A serine in an Asp-Ser-Leu motif is the landmark of this site, being the residue on which acyl carrier proteins bear their phosphopantetheine arm. The target is the acyl carrier protein of Mycoplasmopsis, and the binder is a nanobody. Every structure and effect described here is a prediction, and none rests on a binding measurement.

Target sequence: MDRNKIKDIVVARLEKISKKKITPESSLEELKIDSLSLAELIYETELEFKIRIEDEALLKIKTVNNVIDTILNAKKN

Starting nanobody: QVQLQESGGGLVQAGGSLRLSCAASGNTVSLIILGWYRQAPGKEREFVAAINRGGNTRYADSVKGRFTISRDNAKNTVYLQMNSLKPEDTAVYYCASLLRRYWGQGTQVTVSS

Residues are numbered sequentially along each chain, without an antibody scheme. The site runs from the target's Asp34 through a helix bearing Ser35, Leu36, Ala39, Ile42 and Tyr43, then along a loop to Asp55, Glu56, Leu58 and Leu59. Each mutant is made from the current lead, initially the starting nanobody, and compared with it. All changes are in the binder.

The first mutant changes Asn52 to Tyr in CDR2, where the asparagine hydrogen-bonds to the target's Ser35 and rests against Leu36. The result is a predicted loss, and the change is dropped. No reliable binding pose emerges, perhaps because the ring is too large for this spot.

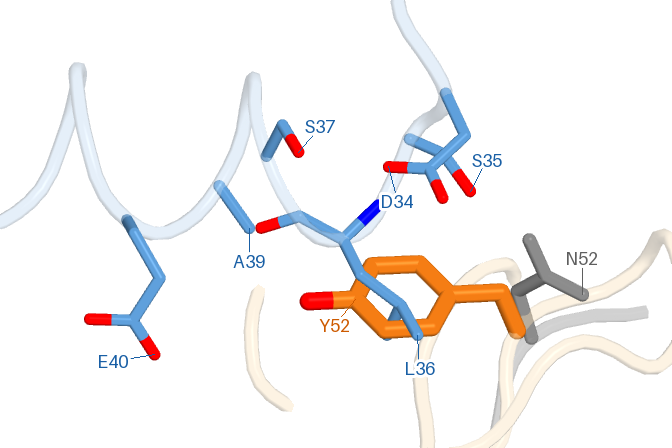
Asn52 to Tyr, overlaid on the earlier pose near target Ser35 and Leu36, with the old side chain gray, the new one orange and target residues blue. Dashes in these pictures mark polar contacts in a single prediction; only those that persist from model to model count as bonds in the text.

Also in CDR2, Asn56 only grazes the target's Asp34 and Leu36. Changing Asn56 to Arg brings a predicted loss and is not kept. The complex becomes uncertain, and the old contacts do not explain why, since arginine could in principle pair with Asp34.

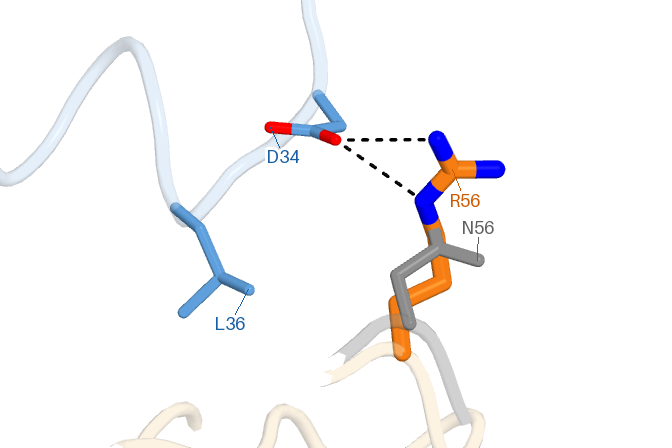
Asn56 to Arg beside target Asp34 and Leu36.

Leu99 to Gly alters a CDR3 residue that lies against the target's Ile42, Asp55 and Leu58. A predicted loss follows, so leucine stays. The mutant has no dependable pose; glycine probably leaves a hydrophobic space empty and loosens the loop.

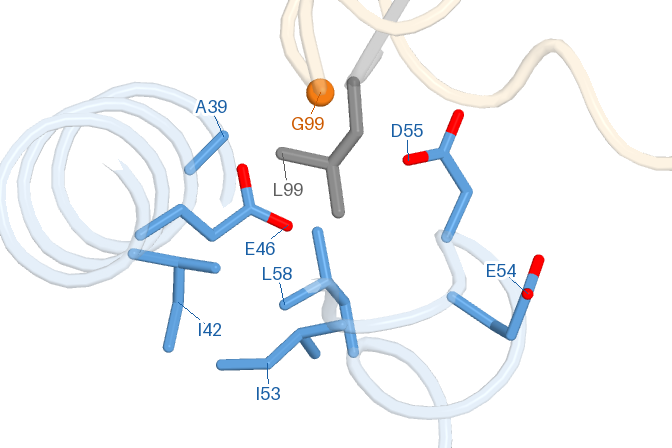
Leu99 to Gly among target Ile42, Asp55 and Leu58.

The next mutant combines Asn52 to Ser with Arg101 to His. Asn52 touches the target's Ser35 and Leu36. Arg101, in CDR3, forms salt bridges with Glu46 and Glu54 and hydrogen-bonds to the Ile53 backbone, but presses against the target's positively charged Arg52. The pair gives a predicted gain and becomes the current lead. Ser52 keeps only the Leu36 contact, while His101 hydrogen-bonds to Glu46 and Asp55 and still touches Arg52. The binder's Ser97 loses its bond to Asp55. Reduced charge repulsion may help, though neither change can be credited alone.

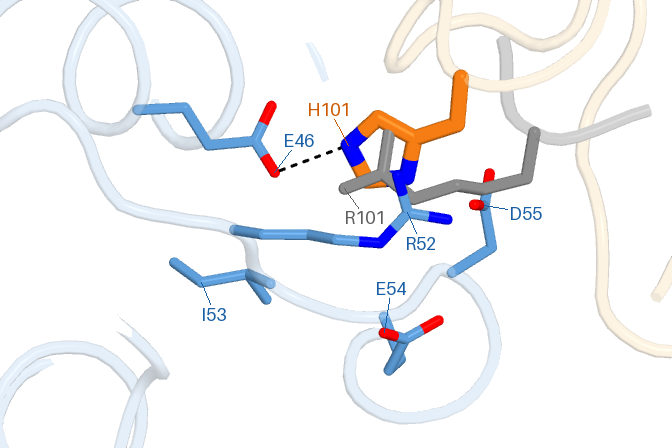
Arg101 to His near target Glu46, Arg52, Glu54 and Asp55.

Ile33 to Val in CDR1 comes together with Arg100 to Lys in CDR3. In the current lead, Ile33 touches the target's Ser35, and Arg100 lies on Tyr43 and pairs with Glu40. These conservative changes produce a predicted loss and are discarded. Val33 meets Leu36 instead, and Lys100 keeps Tyr43 but gives up the salt bridge. New contacts appear elsewhere, including one between the binder's Arg58 and Glu40, so the cause is unclear.

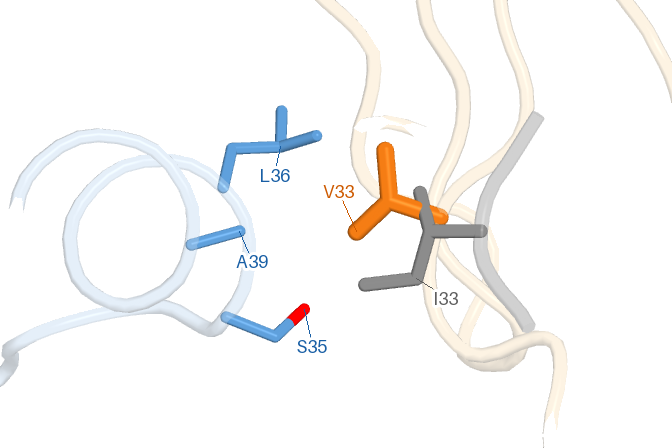
Ile33 to Val near target Ser35, Leu36 and Ala39.

Another mutant pairs Ile32 to Tyr with Ser52 to Asn, replacing residues that touch the target's Asp55 and Leu36, respectively. The predicted loss is large, and neither change is carried forward. With no trustworthy pose, the cost cannot be divided between them.

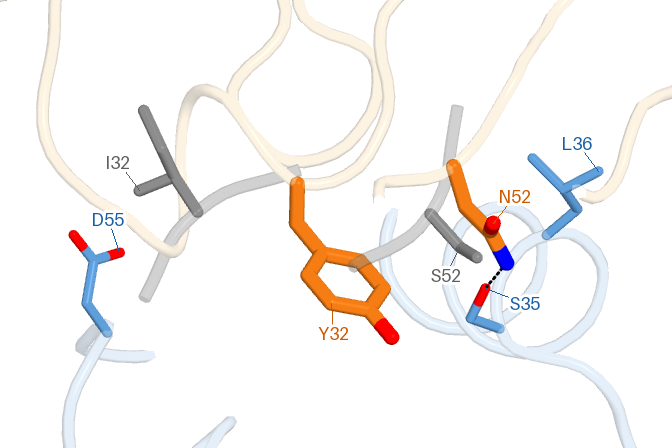
Ser52 to Asn and Ile32 to Tyr with target Ser35, Leu36 and Asp55.

His101 to Thr replaces the ring that bonds to the target's Glu46 and Asp55 and leans on Arg52. This is a predicted gain, making it the current lead. Thr101 sits against Glu54 and Asp55 and hydrogen-bonds to both, with backbone bonds to Asp55 as well. The binder's Ser97 and the Leu98 backbone also bond to Asp55, and Glu40 trades Arg100 for Arg58 as its partner. A compact hydroxyl side chain seems to let CDR3 settle around Asp55.

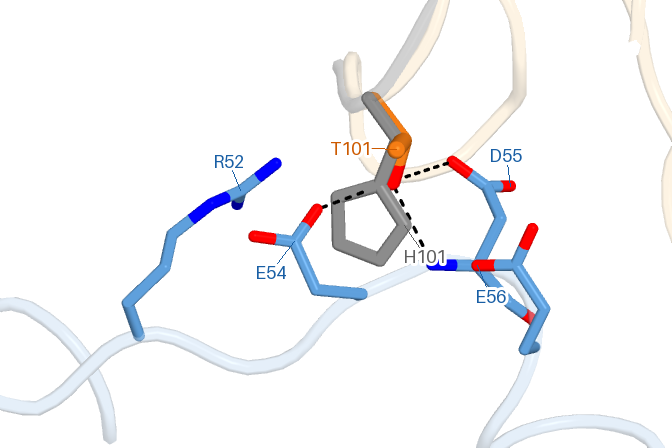
His101 to Thr beside target Glu54 and Asp55, with the old binder overlaid on the new pose.

Thr101 to Arg puts the starting residue back in place of those contacts with the target's Glu54 and Asp55. It incurs a large predicted loss, and threonine is retained. No convincing pose is found. Arginine can occupy this position, as the starting design shows, but probably suits neither the closer CDR3 fit nor the nearby target Arg52.

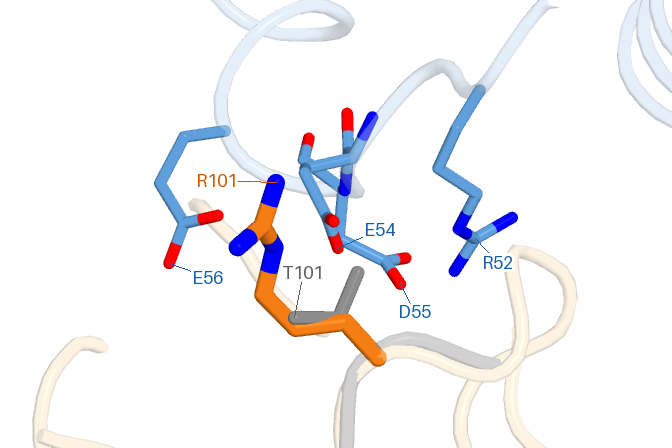
Thr101 to Arg, overlaid on the earlier pose near target Arg52, Glu54 and Asp55.

Leu99 to Tyr and Thr101 to Lys are tried together. Leu99 now nestles among the target's Ala39, Ile42, Leu58 and the stretch from Ile53 to Asp55, while Thr101 bonds to Glu54 and Asp55. The outcome is a large predicted loss, and both are set aside. The binder cannot be placed reliably. Crowding by tyrosine or the loss of threonine's bonds could each be responsible.

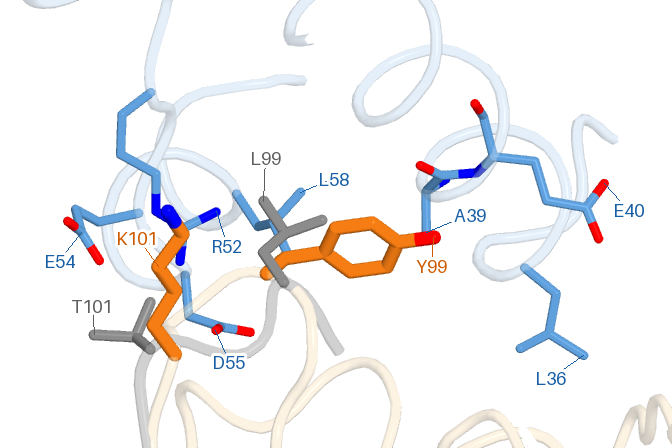
Leu99 to Tyr and Thr101 to Lys, overlaid on the earlier pose near target Ala39, Glu54, Asp55 and Leu58.

Thr28 to Ile changes a CDR1 residue with no consistent target contact, and the accompanying Tyr102 to Arg changes a CDR3 residue that lies against the target's Glu56 and hydrogen-bonds to it. A large predicted loss rules the pair out. The pose is uncertain. Removing the ring from Glu56 is the likelier cause, although it is not tested alone.

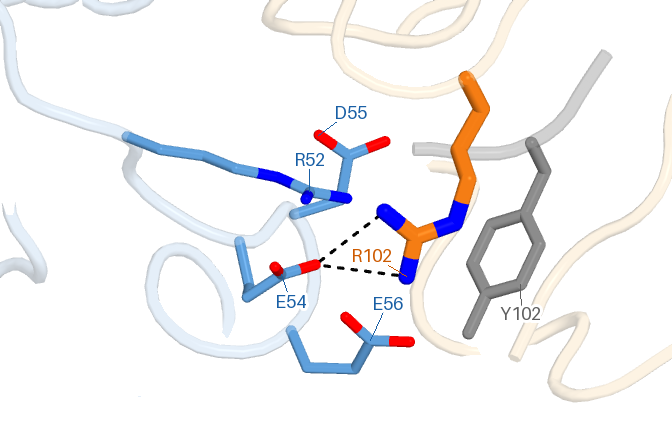
Tyr102 to Arg near target Glu54, Asp55 and Glu56.

Leu98 to Phe is combined with Arg100 to Asp. Leu98 contacts the target's Ala39 and Leu58; Arg100 lies on Tyr43 and pairs with Glu46, close to Arg52. Both bond to Asp55 through their backbones. Here the predicted loss is large, and the current lead stands. No clear pose remains. Phenylalanine may be too bulky, and aspartate would bring negative charge toward Glu46, but the effects are not separated.

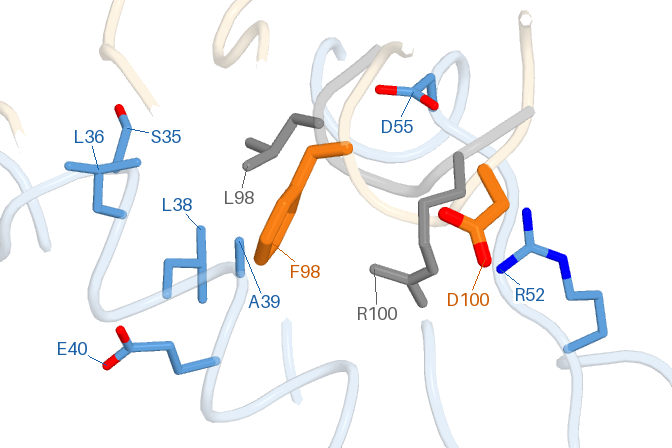
Leu98 to Phe and Arg100 to Asp, overlaid on the earlier pose near target Leu36, Ala39, Arg52 and Asp55.

Ser52 to Asp alters the small CDR2 residue resting on the target's Leu36. The mutant shows a predicted gain and takes over as the current lead. Asp52 still touches Leu36, while the binder's Leu31 picks up Leu59 and Leu98 picks up Leu36. Since Asp52 sits near the like-charged Asp34, its own contacts do not explain the gain; slightly different seating of the binder might.

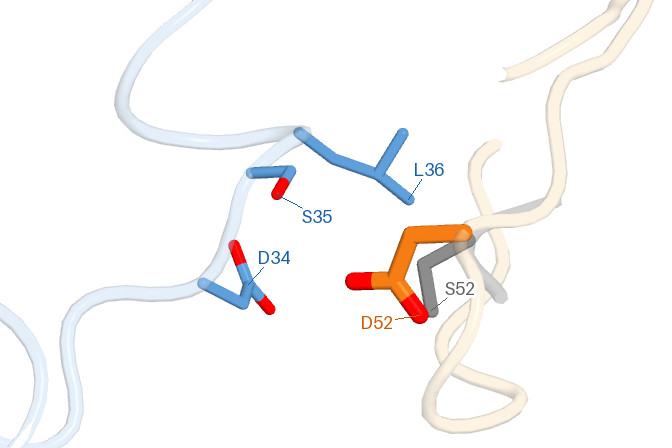
Ser52 to Asp beside target Asp34, Ser35 and Leu36.

In CDR1, Leu31 to Asn accompanies Ile32 to Tyr. Leu31 touches the target's Leu59, and Ile32 now only brushes Asp55. Together they yield a predicted gain, and both enter the current lead. Asn31 keeps the Leu59 contact, while Tyr32 spreads across Asp55, Glu56 and Leu59 and hydrogen-bonds to Glu56. The added surface is a plausible reason, but tyrosine is not isolated here, and its earlier loss alongside Asn52 suggests that context matters.

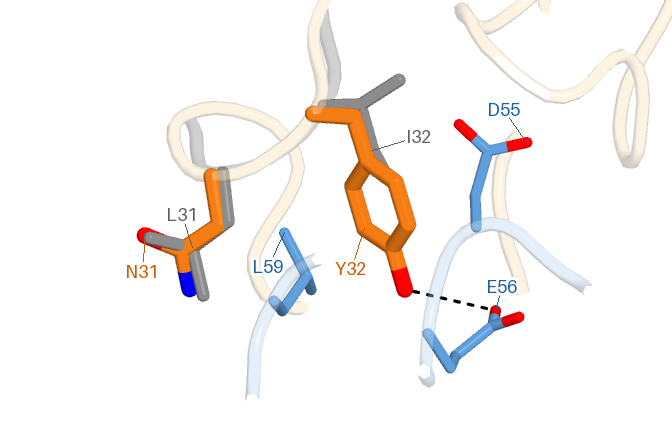
Ile32 to Tyr and Leu31 to Asn against target Asp55, Glu56 and Leu59.

Thr101 to Asn exchanges the hydroxyl residue bonded to the target's Glu54 and Asp55 for an amide. This causes a large predicted loss and is not adopted. Asn101 keeps bonds to Asp55 and adds others to Arg52 and the Ile53 backbone, but no longer hydrogen-bonds to Glu54. Elsewhere, the binder's Tyr32 leaves Leu59, Asn56 leaves Asp34 and Leu99 leaves Glu54. The amide's geometry appears to shift the wider interface.

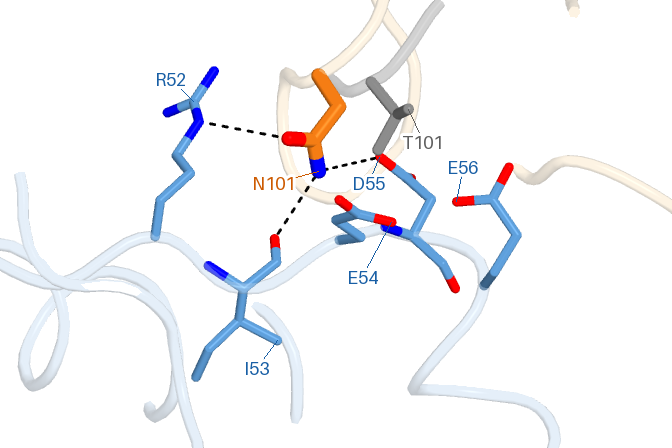
Thr101 to Asn beside target Arg52, Ile53, Glu54 and Asp55.

Ala50 to Leu and Asp52 to Tyr both fall in CDR2, where Ala50 skims the target's Leu36 and Asp52 rests on it near Asp34. A large predicted loss results, leaving the current lead in place. The mutant lacks a credible pose. Crowding around Leu36 would fit the earlier result with Tyr52, though Leu50 may contribute.

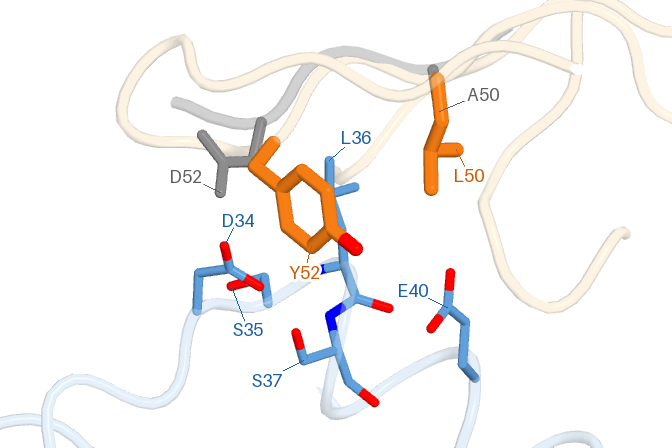
Asp52 to Tyr and Ala50 to Leu, overlaid on the earlier pose near target Asp34 and Leu36.

Ser97 to Tyr replaces a CDR3 residue that touches and hydrogen-bonds to the target's Asp55. It amounts to a large predicted loss, so serine stays. Tyr97 finds no lasting contact, and the binder's Asn31 loses Leu59 while Tyr32 loses Asp55 and its bond to Glu56. Ile33 gains Ser35 and Leu36, and Arg100 pairs with Asp55, without making up the difference. The ring probably forces the loops out of position.

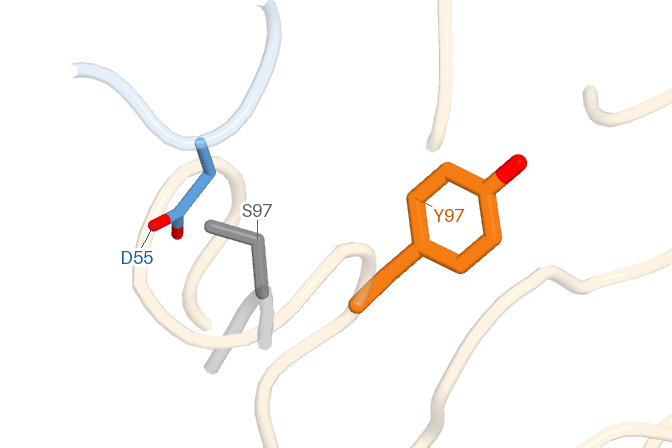
Ser97 to Tyr beside target Asp55.

The best design overall carries Leu31 to Asn, Ile32 to Tyr, Asn52 to Asp and Arg101 to Thr. It represents a large predicted gain over the start, and its interface is modelled with confidence.

Final nanobody: QVQLQESGGGLVQAGGSLRLSCAASGNTVSNYILGWYRQAPGKEREFVAAIDRGGNTRYADSVKGRFTISRDNAKNTVYLQMNSLKPEDTAVYYCASLLRTYWGQGTQVTVSS

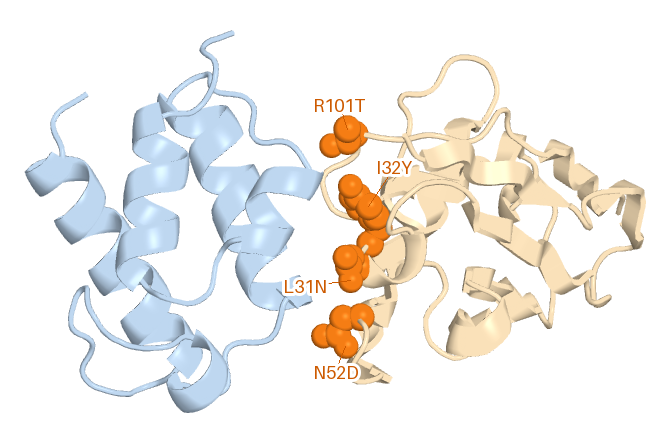
The final complex, with the target pale blue, the binder pale orange and side chains that differ from the start as orange spheres.

The predictions favor a binder whose CDR3 closes around the target's Asp55, using small hydroxyl side chains, Ser97 and Thr101, and backbone hydrogen bonds. Between them, Leu98 and Leu99 supply medium-sized aliphatic groups for the target's Leu36, Ala39, Ile42 and Leu58. Tyrosines at binder positions 32 and 102 cover Glu56, with Asn31 and Tyr32 reaching Leu59. The binder's Arg100 meets Tyr43 and Glu46, and its Arg58 pairs with Asp34 and Glu40. Position 52 does best with a short polar residue beside Leu36, aspartate ahead of serine.

The predictions disfavor glycine at binder position 99, asparagine or arginine in place of Thr101, and rings at 52 or 97. Rings at 98 and 99 are also suspect, though tried only alongside other changes. Acidic as the site is, every mutant that introduces arginine or lysine gives a predicted loss, so close fit and well-placed hydrogen bonds look more useful than added positive charge.